One antibody, edit by edit, against a Clostridium monooxygenase family protein

The target is an antibiotic biosynthesis monooxygenase family protein from Clostridium: MFVVIVKNKVKVEGKEEYIDVSRKFASDMTKVDGCIDAKVLVSNQEEDVVLNYELWESEEVFKKYDGSVFLKYKPELREYFIGNITETFEV

The starting antibody, with heavy chain (HC) and light chain (LC) each numbered sequentially: VH: EVQLVESGGGLVQPGGSLRLSCAASGFTDKLDTDHWVRQAPGKGLEWVAEFDGYYKDTYYADSVKGRFTISADTSKNTAYLQMNSLRAEDTAVYYCARSQISRYPSMADGYFDYWGQGTLVTVSS VL: DIQMTQSPSSLSASVGDRVTITCRASQSDVYYVAWYQQKPGKAPKLLIYSASTLQSGVPSRFSGSRSGTDFTLTISSLQPEDFATYYCQQELRSPYTFGQGTKVEIK

Predicted starting complex, target first:
Amino acid sequence: MFVVIVKNKVKVEGKEEYIDVSRKFASDMTKVDGCIDAKVLVSNQEEDVVLNYELWESEEVFKKYDGSVFLKYKPELREYFIGNITETFEV
Amino acid sequence: EVQLVESGGGLVQPGGSLRLSCAASGFTDKLDTDHWVRQAPGKGLEWVAEFDGYYKDTYYADSVKGRFTISADTSKNTAYLQMNSLRAEDTAVYYCARSQISRYPSMADGYFDYWGQGTLVTVSS
Amino acid sequence: DIQMTQSPSSLSASVGDRVTITCRASQSDVYYVAWYQQKPGKAPKLLIYSASTLQSGVPSRFSGSRSGTDFTLTISSLQPEDFATYYCQQELRSPYTFGQGTKVEIK
Repeated sequence: MFVVIVKNKVKVEGKEEYIDVSRKFASDMTKVDGCIDAKVLVSNQEEDVVLNYELWESEEVFKKYDGSVFLKYKPELREYFIGNITETFEV
Repeated sequence: EVQLVESGGGLVQPGGSLRLSCAASGFTDKLDTDHWVRQAPGKGLEWVAEFDGYYKDTYYADSVKGRFTISADTSKNTAYLQMNSLRAEDTAVYYCARSQISRYPSMADGYFDYWGQGTLVTVSS
Repeated sequence: DIQMTQSPSSLSASVGDRVTITCRASQSDVYYVAWYQQKPGKAPKLLIYSASTLQSGVPSRFSGSRSGTDFTLTISSLQPEDFATYYCQQELRSPYTFGQGTKVEIK
């Protein structure tokens, strides 16, 4: 199994909106073939950080995914987005 | 081969109108966004307008808002820039350009990986 | 609107020199910048996008970096074909504003 963690830095004044939209995005991600789970993790250490967690059947399945679910939510997320980094893991 | 070809430039009097066309060929990605970028003689680059082919949104620079209209005909793979109430400061080479709508985790959409050759618009008495 | 302040306006350099061009964003939420090369009478050509990602087909002597609101284009060993004008451009949101350009000339 393959894990993708995206650490998003967000504008604090829009964090609640970002979290709400991210949860809808994660819910739709759980419906993607080969995506086992998706969650929003809210940092209790860093005020401006929201993580997206995704669990995939394999790295190959993840790399074949076209990224289309995100396009529905991108306009709302982008308003408060600052930047991100991605880390991947084998399970 | 990917190509963008502008046409419709020329000499026009102040207050006049022109319509620019940008014909696209060789593109395989259907999530492209159409842009117009202009360059006045001896000057830098200025973004003018955007048509987002996925979200169907339009955006304009303040300098052209209300005077210019961007549109696209997907059946012809062609974008248009209708320029009305032209002013001397609109004199420039007009480039059409394309960007790709980014996918997660990227949020960046505003870089132009394909450009046409440019078409000259001169607004002069 | 986001302003992009590019420096220097021009520079003279010799083949083989390391060249550095800097672009500063007026707002701290700009994390993504593109760099373009333009030769006289030609359209701009994308070199770098998203601050540091090299466009396909662009030589590896070109690199980009970010430090806060400062973005840098570096040419590690200037070649004869690199004499051109370079532009930065913020990728975050419309209007997608450009720096004023940097002309790189032969010394």

Every structure and every outcome below is computed by a model; no assay has measured any of them.

The first mutant carries HC S102→D, in CDR-H3. In the template, S102 hydrogen-bonds to target K74 through both its backbone and its side chain. Does an acid do better beside that lysine?

Prediction: the mutant scores below the template, which stays unchanged. D102 has no confidently placed contacts. Opposite charges should attract here, so the contacts do not explain the drop.

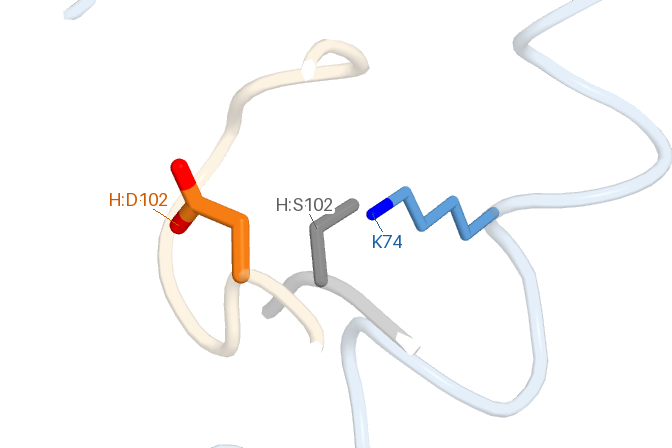
HC S102→D beside target K74, with the old side chain in gray, the new one in orange and the target in blue. Each close-up shows one of several predicted models, with close polar atoms joined by dashes; a bond that most other predictions lack is treated as absent in the text.

Next, two CDR-H3 edits arrive together: HC S102→T and HC D109→E. S102 has its two hydrogen bonds to target K74, while D109 forms salt bridges with target K74 and R78. Can both residues be swapped for close relatives?

Prediction: the mutant ranks level with the template, and neither edit is kept. T102 still hydrogen-bonds to K74, and E109 keeps both salt bridges. The likely reason is that each edit preserves the chemistry, a hydroxyl in one case and a negative charge in the other.

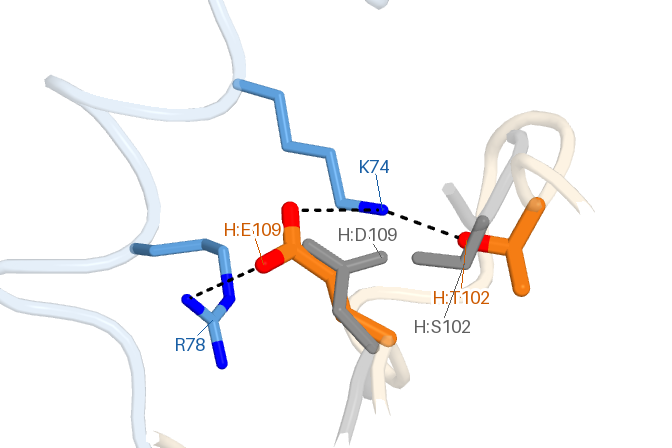
HC S102→T and D109→E near target K74 and R78.

What if a large side chain disappears from CDR-H2 while a greasy one appears in CDR-H3? This mutant pairs HC Y55→G with HC S106→I. The Y55 side chain hydrogen-bonds to the backbone of target L71 and rests against P75; S106 makes only slight contact with target F70 and K74.

Prediction: the pair is less likely to bind, by the model, and the template stands. Neither new residue has a confident placement. Glycine has no side chain to replace what Y55 offered, which may matter, but the pairing leaves the blame unassigned.

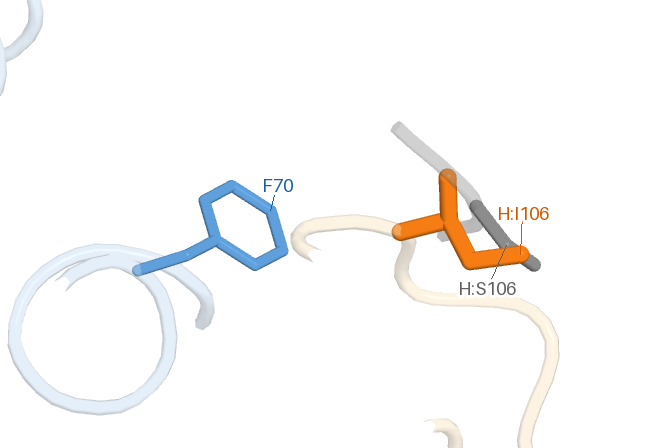
HC S106→I near target F70, with the mutant laid onto the earlier design's pose.

HC Y104, also in CDR-H3, sits against target V6, F25 and F70. Does it need its hydroxyl? The edit Y104→F removes only that group.

Prediction: no real change in rank, so Y104 stays. F104 keeps all three neighbors and adds N52. The hydroxyl had no hydrogen bond to lose here, which probably explains the tie.

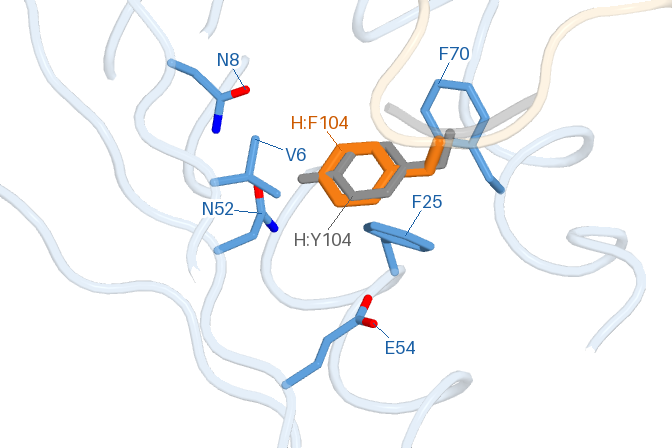
HC Y104→F among target V6, N8, F25, N52, E54 and F70.

One position along, HC P105 touches target V6, and its backbone hydrogen-bonds to N84. What does a large aromatic do in place of this compact ring? The edit is P105→Y.

Prediction: the mutant scores far above the template and replaces it. Y105 keeps the V6 contact and the backbone bond to N84, then adds F25, N52 and E54, including a hydrogen bond to E54. Its neighbor Y104 shifts to target F62 and Y65, and HC R103 now reaches L71. A plausible reason is that tyrosine brings both an aromatic face and a polar hydroxyl to a patch that has uses for each.

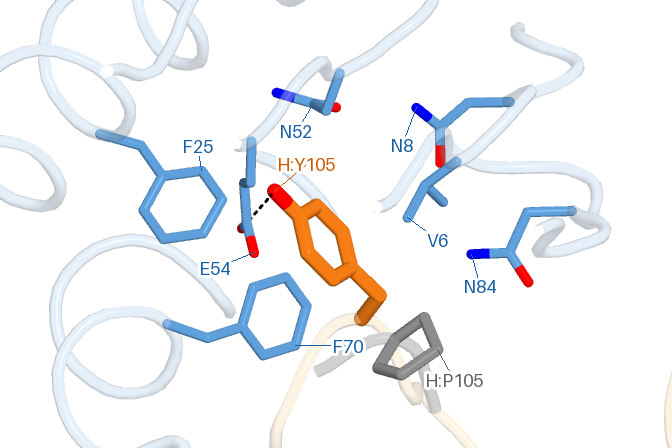
HC P105→Y near target V6, N8, F25, N52, E54, F70 and N84.

With Y105 in the template, what do HC S106→D and HC M107→F do together? The backbone of S106 hydrogen-bonds to target K74. M107 lies against target F70, K74, L77, R78 and F81.

Prediction: the mutant is about as likely to bind as the template, by the model, and neither edit is carried forward. D106 keeps the backbone bond, and F107 keeps every neighbor while its backbone gains a hydrogen bond to R78. One flat, greasy side chain seems to stand in for another.

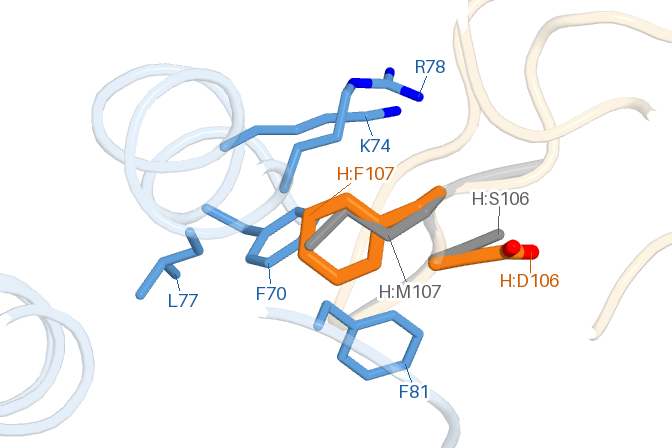
HC S106→D and M107→F near target F70, K74, L77, R78 and F81.

M107→F returns, now with two light-chain edits: LC Y31→W in CDR-L1 and LC L92→R in CDR-L3. Y31 touches target I82, and L92 offers a backbone hydrogen bond to R78. Do the three together change anything?

Prediction: this mutant is predicted to stabilize the complex, and all three edits join the template. F107 makes the same contacts as before, and W31 adds target K9. R92 keeps the backbone bond, while its side chain hydrogen-bonds to the backbone of R78, E79 and F81, despite sitting near the like charge of K11. Those extra polar contacts may help, though no single edit can claim the gain.

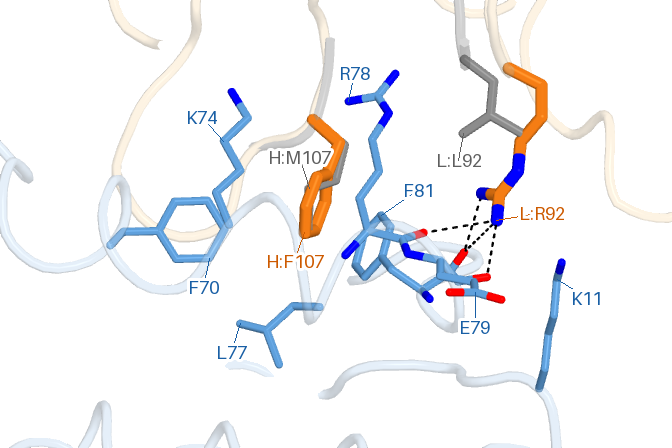
HC M107→F and LC L92→R near target K11, F70, K74, L77, R78, E79 and F81.

HC A108 has no steady contact with the target. Is there room to gain by making it large, with A108→F?

Prediction: the mutant ranks about level, so A108 remains. F108 does land on target R78 and F81, and LC Y32 picks up G83 and the backbone of N84. Meanwhile the S102 side chain loses its hydrogen bond to K74, and HC Y104 and F107 each lose a neighbor. Gains and losses may simply cancel.

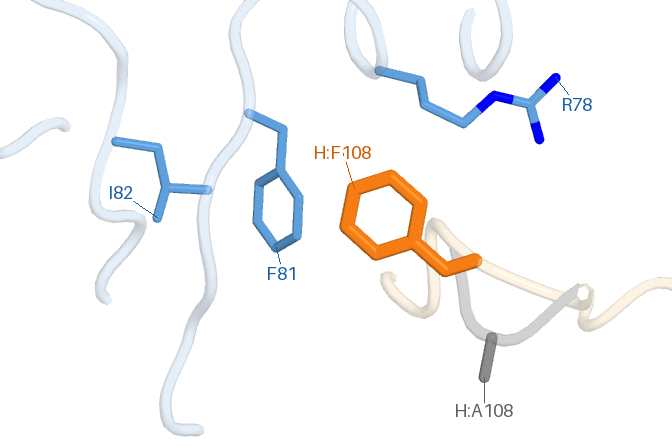
HC A108→F near target R78, F81 and I82.

Now three polar residues change at once: HC R103→I, HC Y104→H and LC R92→K. R103 forms a salt bridge with target D66 and lies against G67 and L71. Y104 hydrogen-bonds to E54 and touches F62, Y65 and G67. R92 holds the backbone of R78, E79 and F81. How much of this can be traded away?

Prediction: the trio ranks lower, and the template is unchanged. I103 keeps only L71, H104 only F62 and Y65, and K92 only the backbone of F81. Isoleucine cannot pair with an acid, one likely cost among several that cannot be separated.

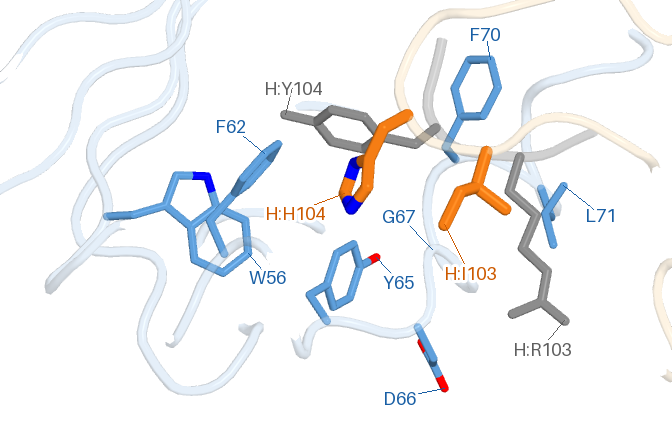
HC R103→I and Y104→H near target W56, F62, Y65, D66, G67, F70 and L71.

Would a still larger aromatic suit position 105? HC Y105→W replaces a residue that touches target V6, F25, N52 and E54, hydrogen-bonds to E54, and holds N84 through its backbone.

Prediction: tryptophan scores below tyrosine, which stays. W105 reaches new neighbors in N8, F70 and L77 but loses E54 altogether. The added aromatic surface apparently does not make up for the missing polar contact.

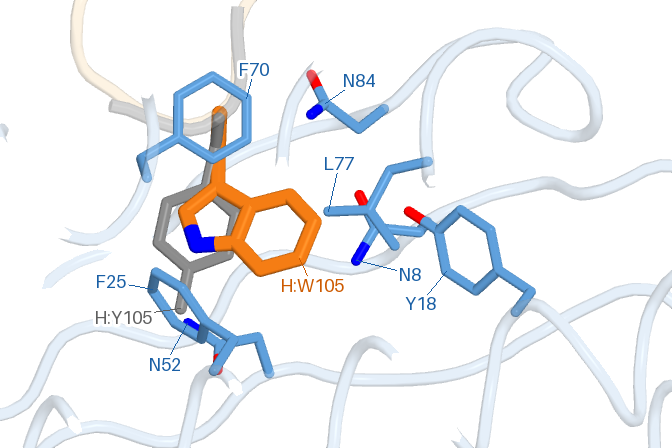
HC Y105→W near target N8, Y18, F25, N52, F70, L77 and N84.

What about an aliphatic side chain at the same place? HC Y105→I comes with HC S106→M, at the residue whose backbone hydrogen-bonds to target K74.

Prediction: the mutant falls far below the template and is dropped. I105 retains only V6 and the backbone bond to N84. M106 no longer bonds to K74 and makes only slight contact with N84 and T86. Isoleucine has neither a ring nor a hydroxyl, a probable part of the loss, but S106→M may contribute too.

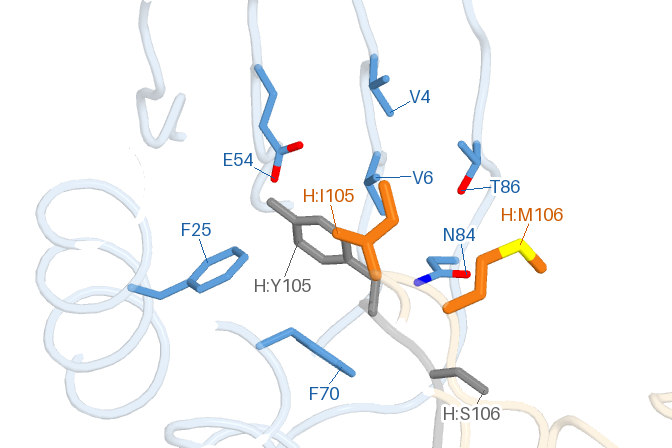
HC Y105→I and S106→M near target V4, V6, F25, E54, F70, N84 and T86.

HC Y105→W appears again, this time with HC D109→T. D109 forms salt bridges with target K74 and R78. What does the second edit add to the first?

Prediction: the complex is strongly destabilized, and the template holds. W105 makes the same contacts as it did alone, while T109 scarcely meets K74. Since Y105→W alone cost less, the extra drop points to D109→T. Threonine carries no charge to offer the two basic residues.

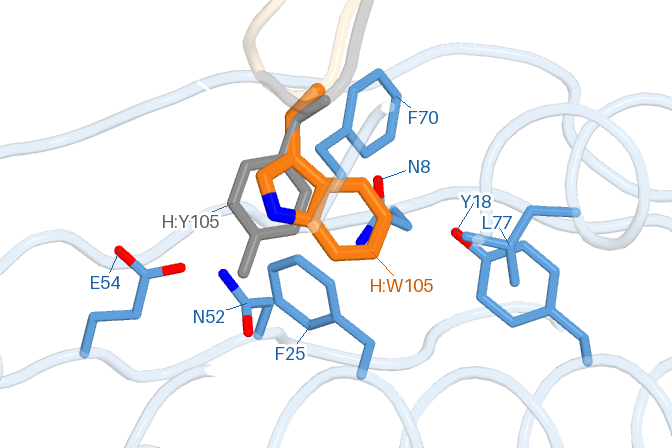
HC Y105→W near target N8, Y18, F25, N52, E54, F70 and L77.

The next mutant combines HC K56→D, HC R103→I and HC S106→D. K56, in CDR-H2, has no steady target contact. R103 has its salt bridge with target D66, and the S106 backbone bonds to K74. Does the combination hold up?

Prediction: it ranks far lower, and nothing is carried forward. D56 still touches nothing, D106 keeps the backbone bond, and I103 retains only L71. The lost salt bridge is the clearest change at the interface, though K56→D could also matter in ways the contacts do not show.

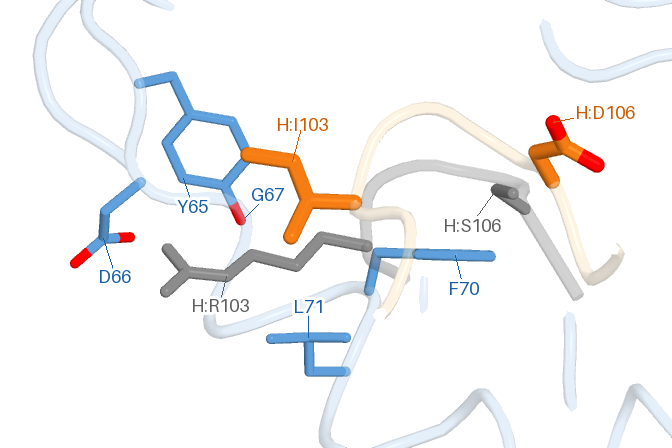
HC R103→I and S106→D near target Y65, D66, G67, F70 and L71.

HC A108→F comes back, joined by HC S102→K. S102 hydrogen-bonds to target K74 through backbone and side chain; A108 has no steady contact. What does a lysine facing a lysine do?

Prediction: the pair scores above the template, and both edits are kept. K102 holds on to the backbone bond but not the side-chain one. F108 lies on target R78 and F81, and LC Y32 again gains G83 and the backbone of N84. A108→F alone made no difference, so the gain seems to need S102→K, and like charges give no obvious reason for it.

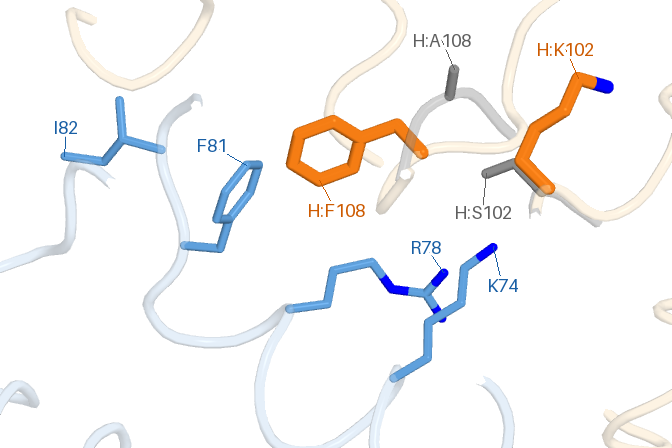
HC S102→K and A108→F near target K74, R78, F81 and I82.

Finally, does HC Y55 need its hydroxyl? The Y55 side chain hydrogen-bonds to the backbone of target L71 and rests on P75. The edit is Y55→F.

Prediction: the mutant is less likely to bind, by the model, and Y55 stays. F55 still rests on P75 but loses the bond to L71, and HC Y104 loses its contact with G67. The missing hydroxyl is the simplest explanation.

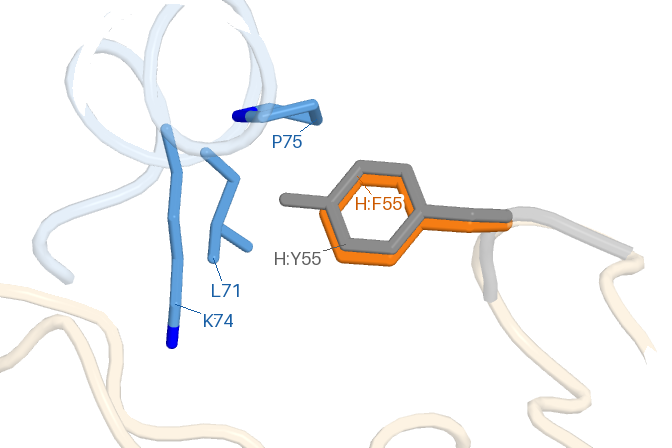
HC Y55→F near target L71, K74 and P75.

The best design is therefore the template carrying HC S102→K, P105→Y, M107→F and A108→F with LC Y31→W and L92→R, and it is predicted to rank far above the start: VH: EVQLVESGGGLVQPGGSLRLSCAASGFTDKLDTDHWVRQAPGKGLEWVAEFDGYYKDTYYADSVKGRFTISADTSKNTAYLQMNSLRAEDTAVYYCARSQIKRYYSFFDGYFDYWGQGTLVTVSS VL: DIQMTQSPSSLSASVGDRVTITCRASQSDVWYVAWYQQKPGKAPKLLIYSASTLQSGVPSRFSGSRSGTDFTLTISSLQPEDFATYYCQQERRSPYTFGQGTKVEIK

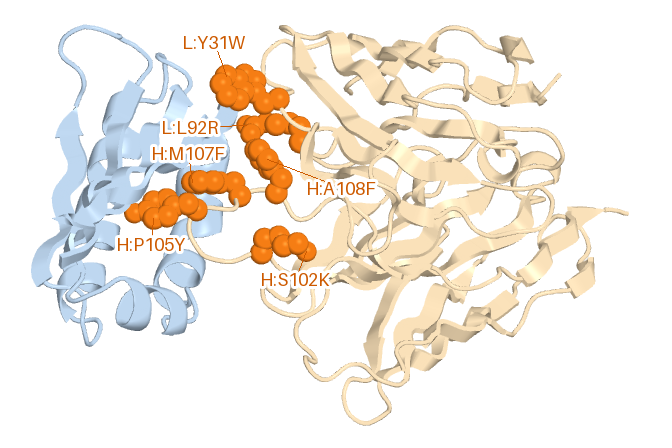
The whole final complex, with the target in pale blue, the binder in pale orange and the side chains that differ from the start as orange spheres.

What does this target want from a binder? The predictions favor a CDR-H3 that fills a greasy patch while answering the charges around it. Position 105 matters most: tyrosine outranks proline and tryptophan, and isoleucine fell far behind in a pair. HC 55 also favors tyrosine, for its ring and its hydroxyl. HC 109 wants an acid facing target K74 and R78; aspartate and glutamate both serve, while threonine looks costly. HC 104 accepts tyrosine or phenylalanine, and HC 107 takes methionine or phenylalanine.

Other lessons are looser. Arginine at HC 103 and LC 92 is the safer choice, since the replacements tried there appeared only in losing groups. At HC 106, aspartate was tolerated in one pair, while isoleucine and methionine came with losses. HC 102 defies simple charge matching. The edits to avoid are those that strip away a hydroxyl or charge already engaged with the target, even when the replacement is larger or greasier.